The target is a bacterial MerR family DNA-binding transcriptional regulator, possibly a single domain of it.

Target sequence: MGNDVTPLTLGNYLTVGEAAETLGVSRSTLRNWDKAGKLKPYRHPVNGYRLYSRNELETLLKVVQSTQ

Starting nanobody (VHH), numbered sequentially: QVQLQESGGGLVMTGGSLRLSCAVSGRSVDDLNTAWFRQAPGKEREFVSGMIDILNVAYSADSVKDRFTISRDKTKNTVYLQMNSLKPEDTAVYYCAATKSVLPLLKRLRSGESYWGQGTQVTVSS

In silico complex, binder last:
Amino acid sequence: MGNDVTPLTLGNYLTVGEAAETLGVSRSTLRNWDKAGKLKPYRHPVNGYRLYSRNELETLLKVVQSTQ
Amino acid sequence: QVQLQESGGGLVMTGGSLRLSCAVSGRSVDDLNTAWFRQAPGKEREFVSGMIDILNVAYSADSVKDRFTISRDKTKNTVYLQMNSLKPEDTAVYYCAATKSVLPLLKRLRSGESYWGQGTQVTVSS
């Protein structure tokens, strides 16, 4: 969950679970990266859930894929 | 507070090699995303090579990826840029940069929090 209507439309953002699946890591890894400041999510303004930009994660994956 | 200090620039002939160093203080190189940028006179600063902490990968701009390699030495807490097969078009001031978060680096440091060195001049002559 962690969905937002505007400007954080559901199509542009991923929950922590969706982001973890996308990056091939655990939810705990994403939370640890957030706490360490290494990959910062946005926060849903009402419920505080972590939201990850689809575009930003896709850019990260393209960099990784281009190197191996 | 993270501080960066470049060294190793100079004059080199076309086809030559040079290694730039970036001494990091205030945080381990293993806990930072690091990158090299360059700026030639009258041109915009451009990305050269970077190293993404969370996935431990290095990558370079297409124009230099066969010739330049970014690396780091944890013992000396230093980032390096090995530049081989240098061309006159590589002439520029080279800057070391670092970020704690990966996203500013993916945006080529156009936005977000980042740390920068003072720059070191590399001049490649015919």

All structures and binding effects here come from computation, and none is an experimental finding.

Bottom line on V57K: predicted binding is about the same as for the baseline, the best design so far, which here is the starting nanobody. Val57 in CDR2 only grazes the target's Thr67, and lysine does likewise. The mutation is not kept.

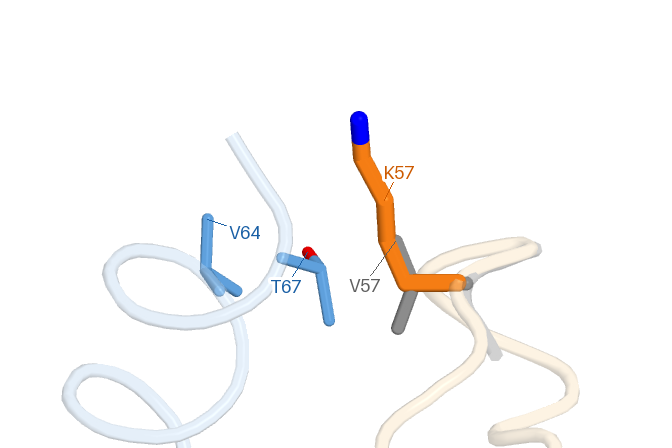
V57K near target Val64 and Thr67, with the old side chain in gray, the new one in orange and target residues in blue. Throughout, dashed lines are the polar contacts of just the one model drawn; the text goes by what most predictions agree on, which may be fewer bonds.

When D53S is introduced into the baseline, predicted binding declines. Asp53 in CDR2 forms a salt bridge with the target's Lys38, while the serine variant has no reliable docked position. The charge pair seems to matter in this background, and Asp53 stays.

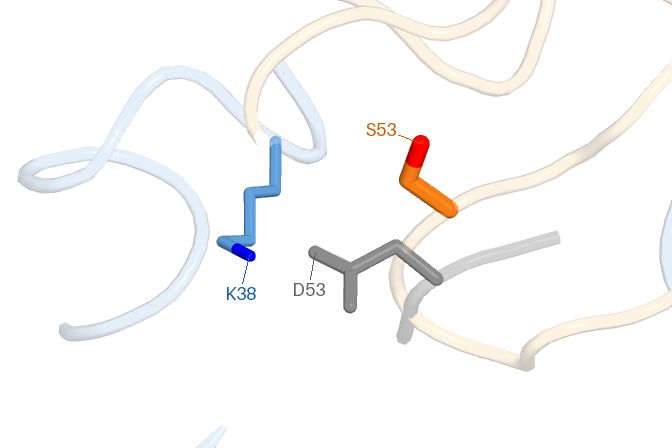
D53S beside target Lys38.

D31G may render the binder less potent than the baseline, according to the prediction. Asp31 in CDR1 makes only marginal contact with the target's Lys38, yet with glycine the model cannot place the binder confidently. Lost charge attraction or a floppier loop could be responsible. Asp31 is retained.

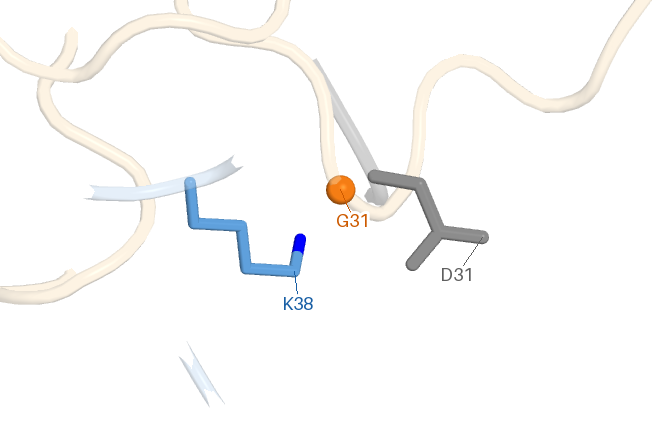
D31G near target Lys38, with the variant laid onto the earlier design's pose.

Engineered into the baseline, P104D greatly tightens predicted binding. Neither proline nor aspartate at this CDR3 position touches the target consistently, so contacts do not explain the result. Replacing a rigid proline may let the loop present its neighboring residues better. This variant becomes the baseline.

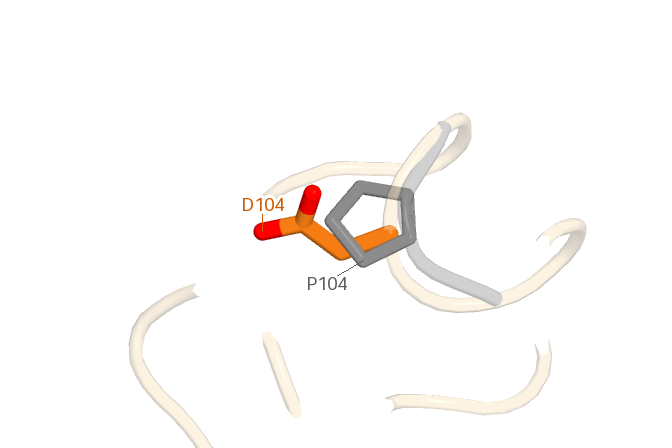
P104D, with no target residue close enough to be drawn.

The I54Y variant's predicted affinity sinks far below the baseline. Ile54 in CDR2 rests against the target's Trp33 and Lys38, whereas the tyrosine variant finds no dependable binding mode. The ring is probably too bulky for this spot, and the mutation is dropped.

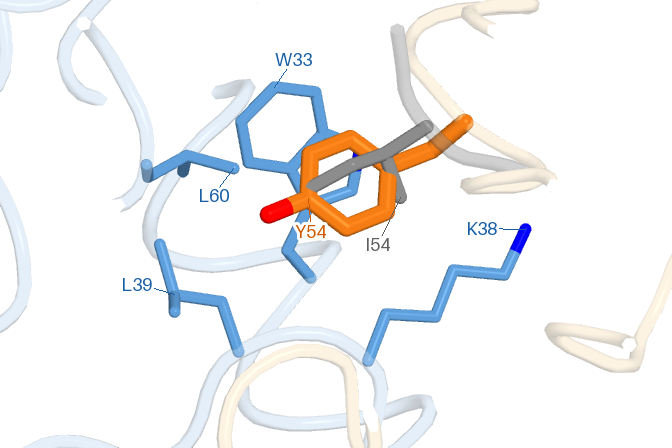
I54Y among target Trp33, Lys38, Leu39 and Leu60.

For the I54W variant, the modelled interface binds much worse. Tryptophan still reaches the target's Trp33 and Lys38, and binder Val57 picks up target Val63. However, binder Ile52 loses Val63, Leu55 loses Leu60, and Asp53 loses its salt bridge to Lys38. The large ring appears to dislodge the surrounding CDR2 residues, so Ile54 stays.

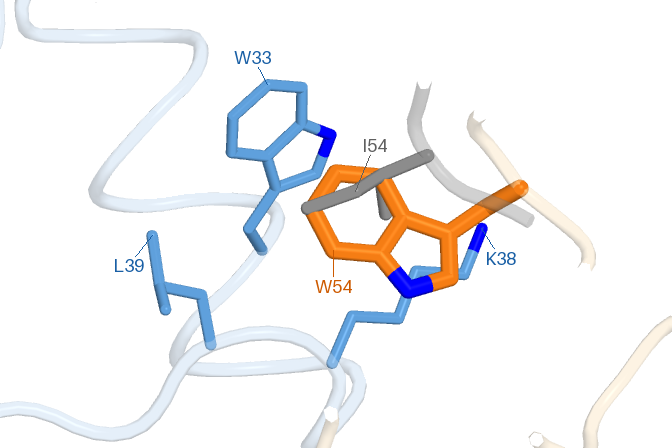
I54W among target Trp33, Lys38 and Leu39.

Bottom line on L106D: much poorer predicted binding. Leu106 in CDR3 lies against Thr59 and Leu60 on a target helix, and the aspartate variant cannot be docked with confidence. Putting a charge on this largely nonpolar surface is likely costly. The baseline is unchanged.

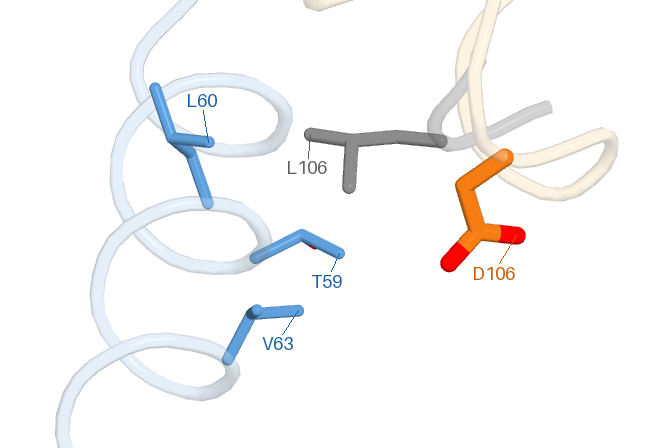
L106D facing target Thr59, Leu60 and Val63.

When K107N is introduced into the baseline, predicted binding holds steady. Lys107 in CDR3 forms a salt bridge with the target's Glu56, and asparagine makes no lasting contact in its place. The bridge seems to add little, as is common for charge pairs exposed to water. The mutation is not adopted.

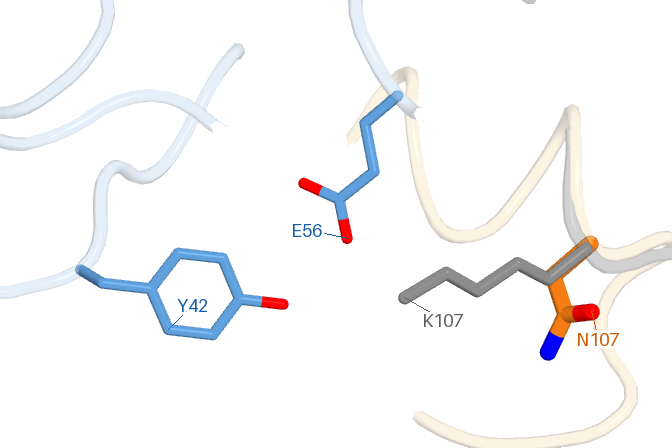
K107N near target Tyr42 and Glu56.

L106F may render the binder far less potent than the baseline, the model indicates. Phenylalanine keeps leucine's contacts with the target's Thr59 and Leu60 and adds Val63, while binder Lys107 loses its bridge to Glu56. Since K107N gives up that bridge harmlessly, a poor fit of the ring is the likelier cause. Leu106 remains.

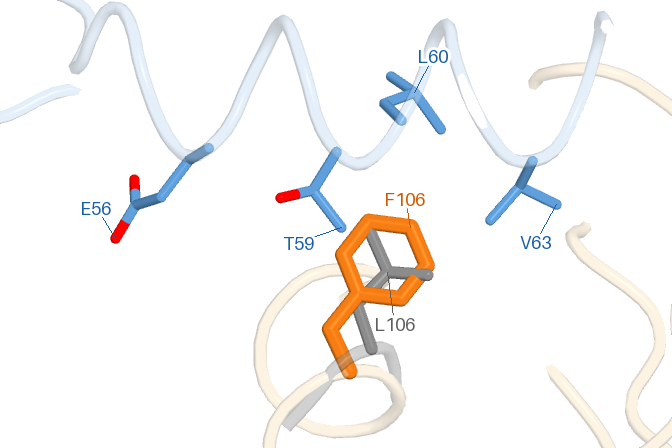
L106F among target Glu56, Thr59, Leu60 and Val63.

Engineered into the baseline, S101N tightens predicted binding. In the baseline, Ser101 in CDR3 only brushes the target's Gly37 and Lys38. Asn101 makes a backbone-to-backbone hydrogen bond with Gly37, hydrogen bonds to the backbone of Lys40, and leans against that residue too. Binder Ile54 also gains contact with target Leu39, and Lys107 packs against Glu56. The longer polar side chain probably helps fasten CDR3 to the target loop. S101N joins P104D in the baseline.

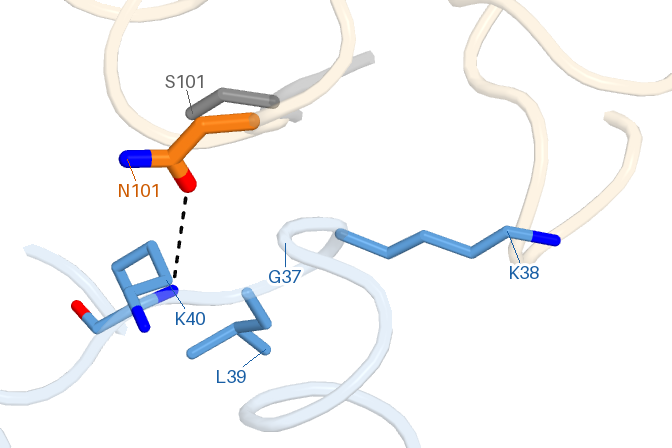
S101N along target Gly37, Lys38, Leu39 and Lys40.

The N101L variant's predicted affinity falls far below the baseline. Asparagine's links to the target's Gly37 and Lys40 give way to an uncertain placement of the binder. Leucine is similar in size but its side chain cannot hydrogen bond, which suggests that the exposed target backbone needs a polar partner. Asn101 stays.

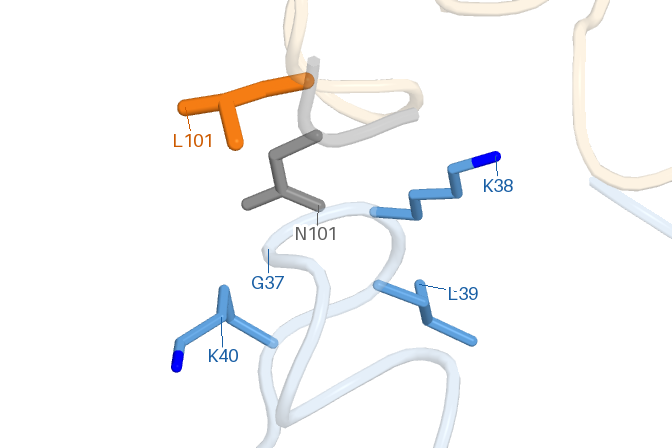
N101L along target Gly37, Lys38, Leu39 and Lys40.

For the I54S variant, the modelled interface binds much worse. Isoleucine touches the target's Trp33, Lys38 and Leu39, but serine reaches only Trp33, and binder Ile52 loses target Val63. With both larger rings and a small polar residue faring badly, the site appears to need a medium-sized nonpolar side chain. The mutation is discarded.

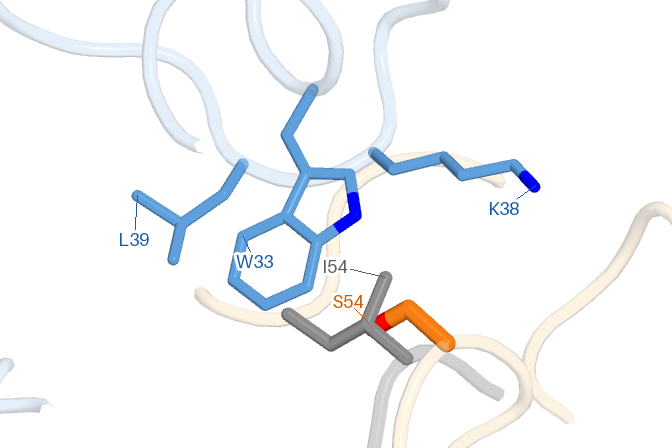
I54S among target Trp33, Lys38 and Leu39.

Bottom line on N101D: predicted binding is essentially unaffected. Aspartate reproduces asparagine's hydrogen bonds to the target's Gly37 and Lys40 backbone, along with its packing against Lys40. Shape and hydrogen bonding thus seem to count for more than charge here. The baseline keeps Asn101.

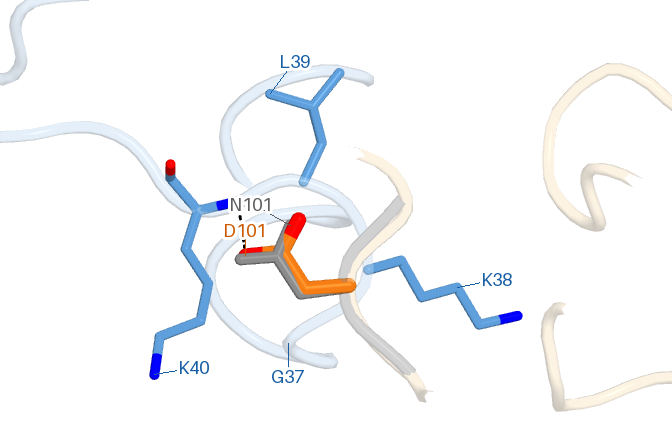
N101D along target Gly37, Lys38, Leu39 and Lys40.

When V57K+L103F+E113Y is introduced into the baseline, predicted binding declines sharply. Beforehand, Val57 skims the target's Val63 and Thr67, Leu103 in CDR3 sits against Leu39 and Glu56, and Glu113, also in CDR3, has no stable contact. The variant yields no trustworthy complex, so the loss cannot be traced to one mutation. The set is not carried forward.

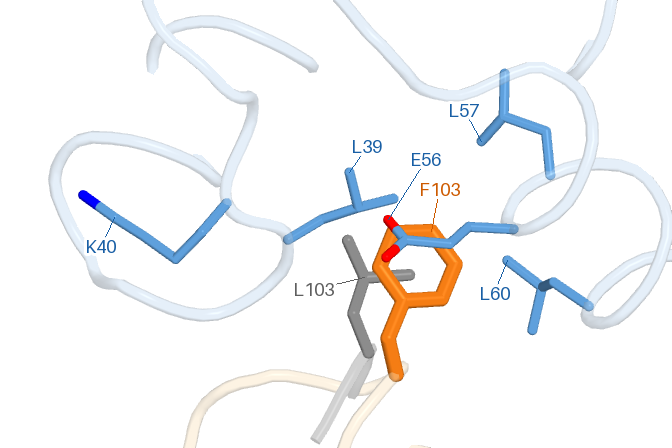
L103F among target Leu39, Lys40, Glu56, Leu57 and Leu60.

L55F+V57K+L103F may render the binder more potent than the baseline, by the model's estimate. Phe55 in CDR2 keeps leucine's contacts with the target's Leu60 and Val64 and adds Trp33. Lys57 settles against Val64. Phe103 retains Leu39 and Glu56 while extending to Leu57 and Leu60. Binder Ser60, in the framework, also gains a hydrogen bond to target Gln68, and Leu106 reaches Val63.

The rings plausibly cover the target's hydrophobic face more fully, though no single mutation can be credited. V57K and L103F also appear in the previous variant, so the contrast could reflect harm from E113Y, help from L55F, or both. L55F, V57K and L103F all enter the baseline.

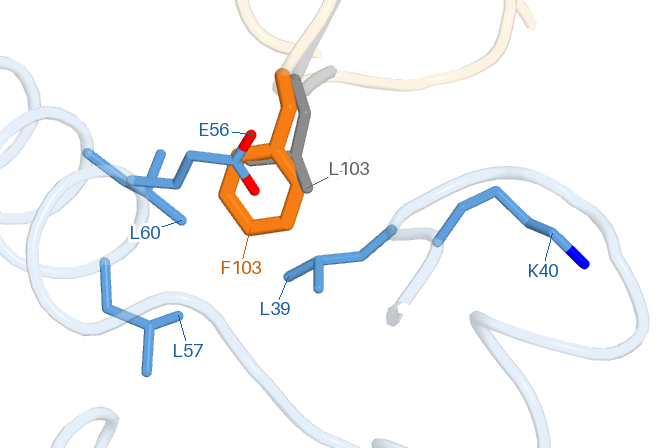
L103F among target Leu39, Lys40, Glu56, Leu57 and Leu60.

Engineered into the baseline, D53S+A58G+K100A preserves predicted binding. Ser53 gives up the salt bridge to the target's Lys38. Ala100 in CDR3 loses lysine's hydrogen bond to the Ala36 backbone and only grazes Gly37 and Lys38. Gly58 in CDR2 stays peripheral, brushing Thr67 as well as Gln68, and binder Ser60 loses its bond to Gln68.

D53S is harmful alone in the starting design but tolerated here. Binder Asp31, which now packs against Lys38, may compensate, or the improved interface may depend less on that bridge. These mutations are not kept.

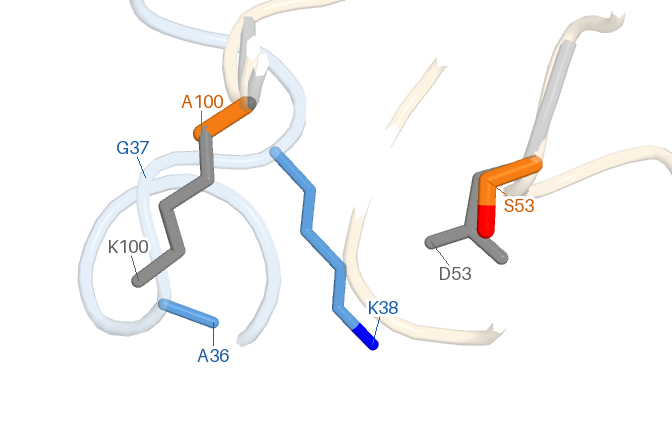
K100A and D53S near target Ala36, Gly37 and Lys38.

The D31F+Y59W+L106I variant's predicted affinity drops below the baseline. Asp31 by now forms a salt bridge with the target's Lys38, which phenylalanine replaces with simple packing. Trp59 in CDR2 touches Val63 just as tyrosine does. Ile106 holds Thr59 and Leu60 but loses Val63. Binder Val102 gains target Leu60, and Phe103 gains Lys40. The lost bridge or the altered fit at position 106 may outweigh these gains, but neither is isolated. The baseline stands.

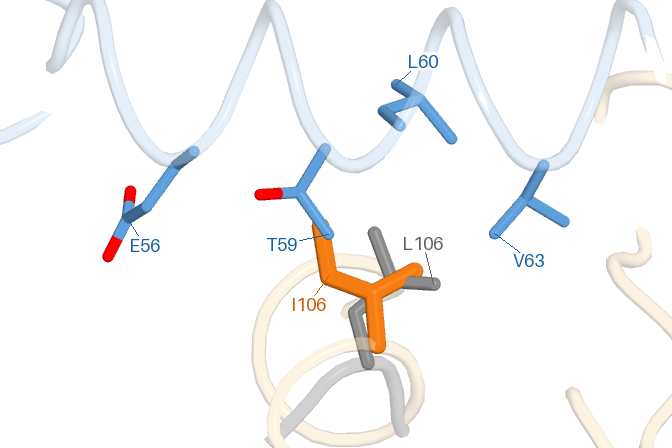
L106I among target Glu56, Thr59, Leu60 and Val63.

For the D53S+F55H+N101S variant, the modelled interface binds much worse. The mutations affect Asp53's bridge to the target's Lys38, Phe55's packing against Trp33, Leu60 and Val64, and Asn101's hold on Gly37 and Lys40. No convincing docked arrangement emerges. Weakening the hydrophobic patch and the loop contacts together is probably too much, and the set is dropped.

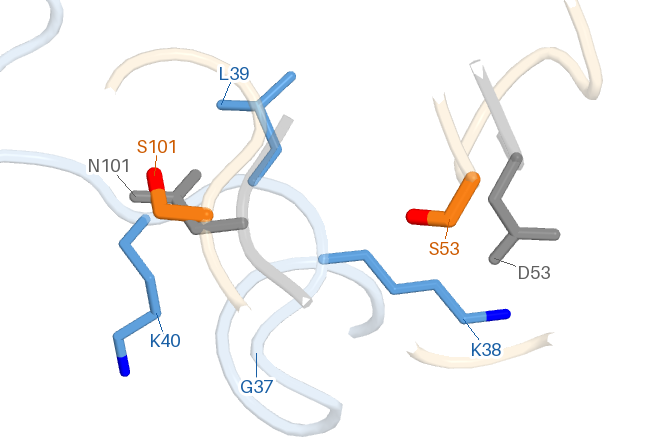
N101S and D53S near target Gly37, Lys38, Leu39 and Lys40.

Bottom line on Y59F: predicted binding is about the same. Either ring rests on the target's Val63, so the hydroxyl seems dispensable. Binder Ser60 loses its hydrogen bond to target Gln68 without evident cost. Tyr59 is retained.

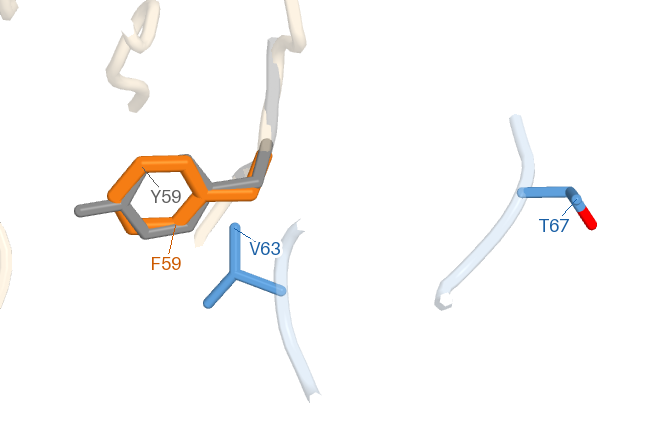
Y59F near target Val63 and Thr67.

The best design overall is L55F+V57K+S101N+L103F+P104D. It is predicted to bind far better than the starting nanobody, with a confidently modelled interface.

Final sequence: QVQLQESGGGLVMTGGSLRLSCAVSGRSVDDLNTAWFRQAPGKEREFVSGMIDIFNKAYSADSVKDRFTISRDKTKNTVYLQMNSLKPEDTAVYYCAATKNVFDLLKRLRSGESYWGQGTQVTVSS

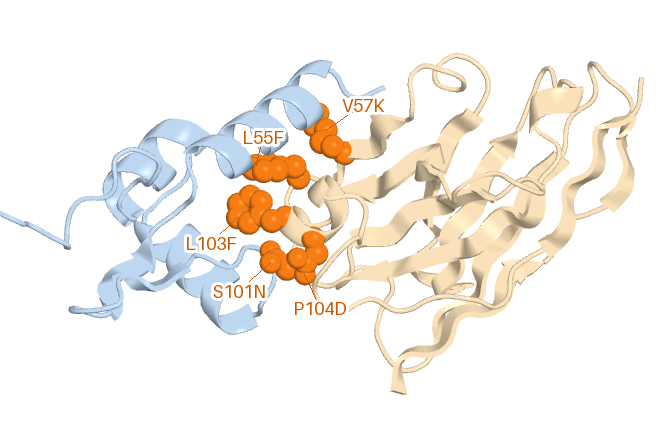
The final complex, with the target in pale blue, the binder in pale orange and side chains that differ from the start as orange spheres.

The predictions favor a binder that covers the target's hydrophobic face (Trp33, Leu39, Leu57, Leu60, Val63 and Val64) with well-fitted nonpolar side chains. On the binder, that means isoleucine at 54 and leucine at 106, supported by Ile52, Val102 and an aromatic ring at 59. Phenylalanines at 55 and 103 are favored as a set with Lys57.

Along the target loop from Gly37 to Lys40, the models favor backbone pairing through binder positions 101 and 102, with asparagine or aspartate at 101. Acidic residues at 31 and 53 suit the target's Lys38, although Asp53 can be spared in some backgrounds. Aspartate is strongly preferred to proline at 104 despite making no steady contact, while the polar links to target Glu56 and Gln68 appear optional.

The predictions argue against large rings or serine at 54, aspartate or phenylalanine at 106, leucine at 101, and glycine at 31.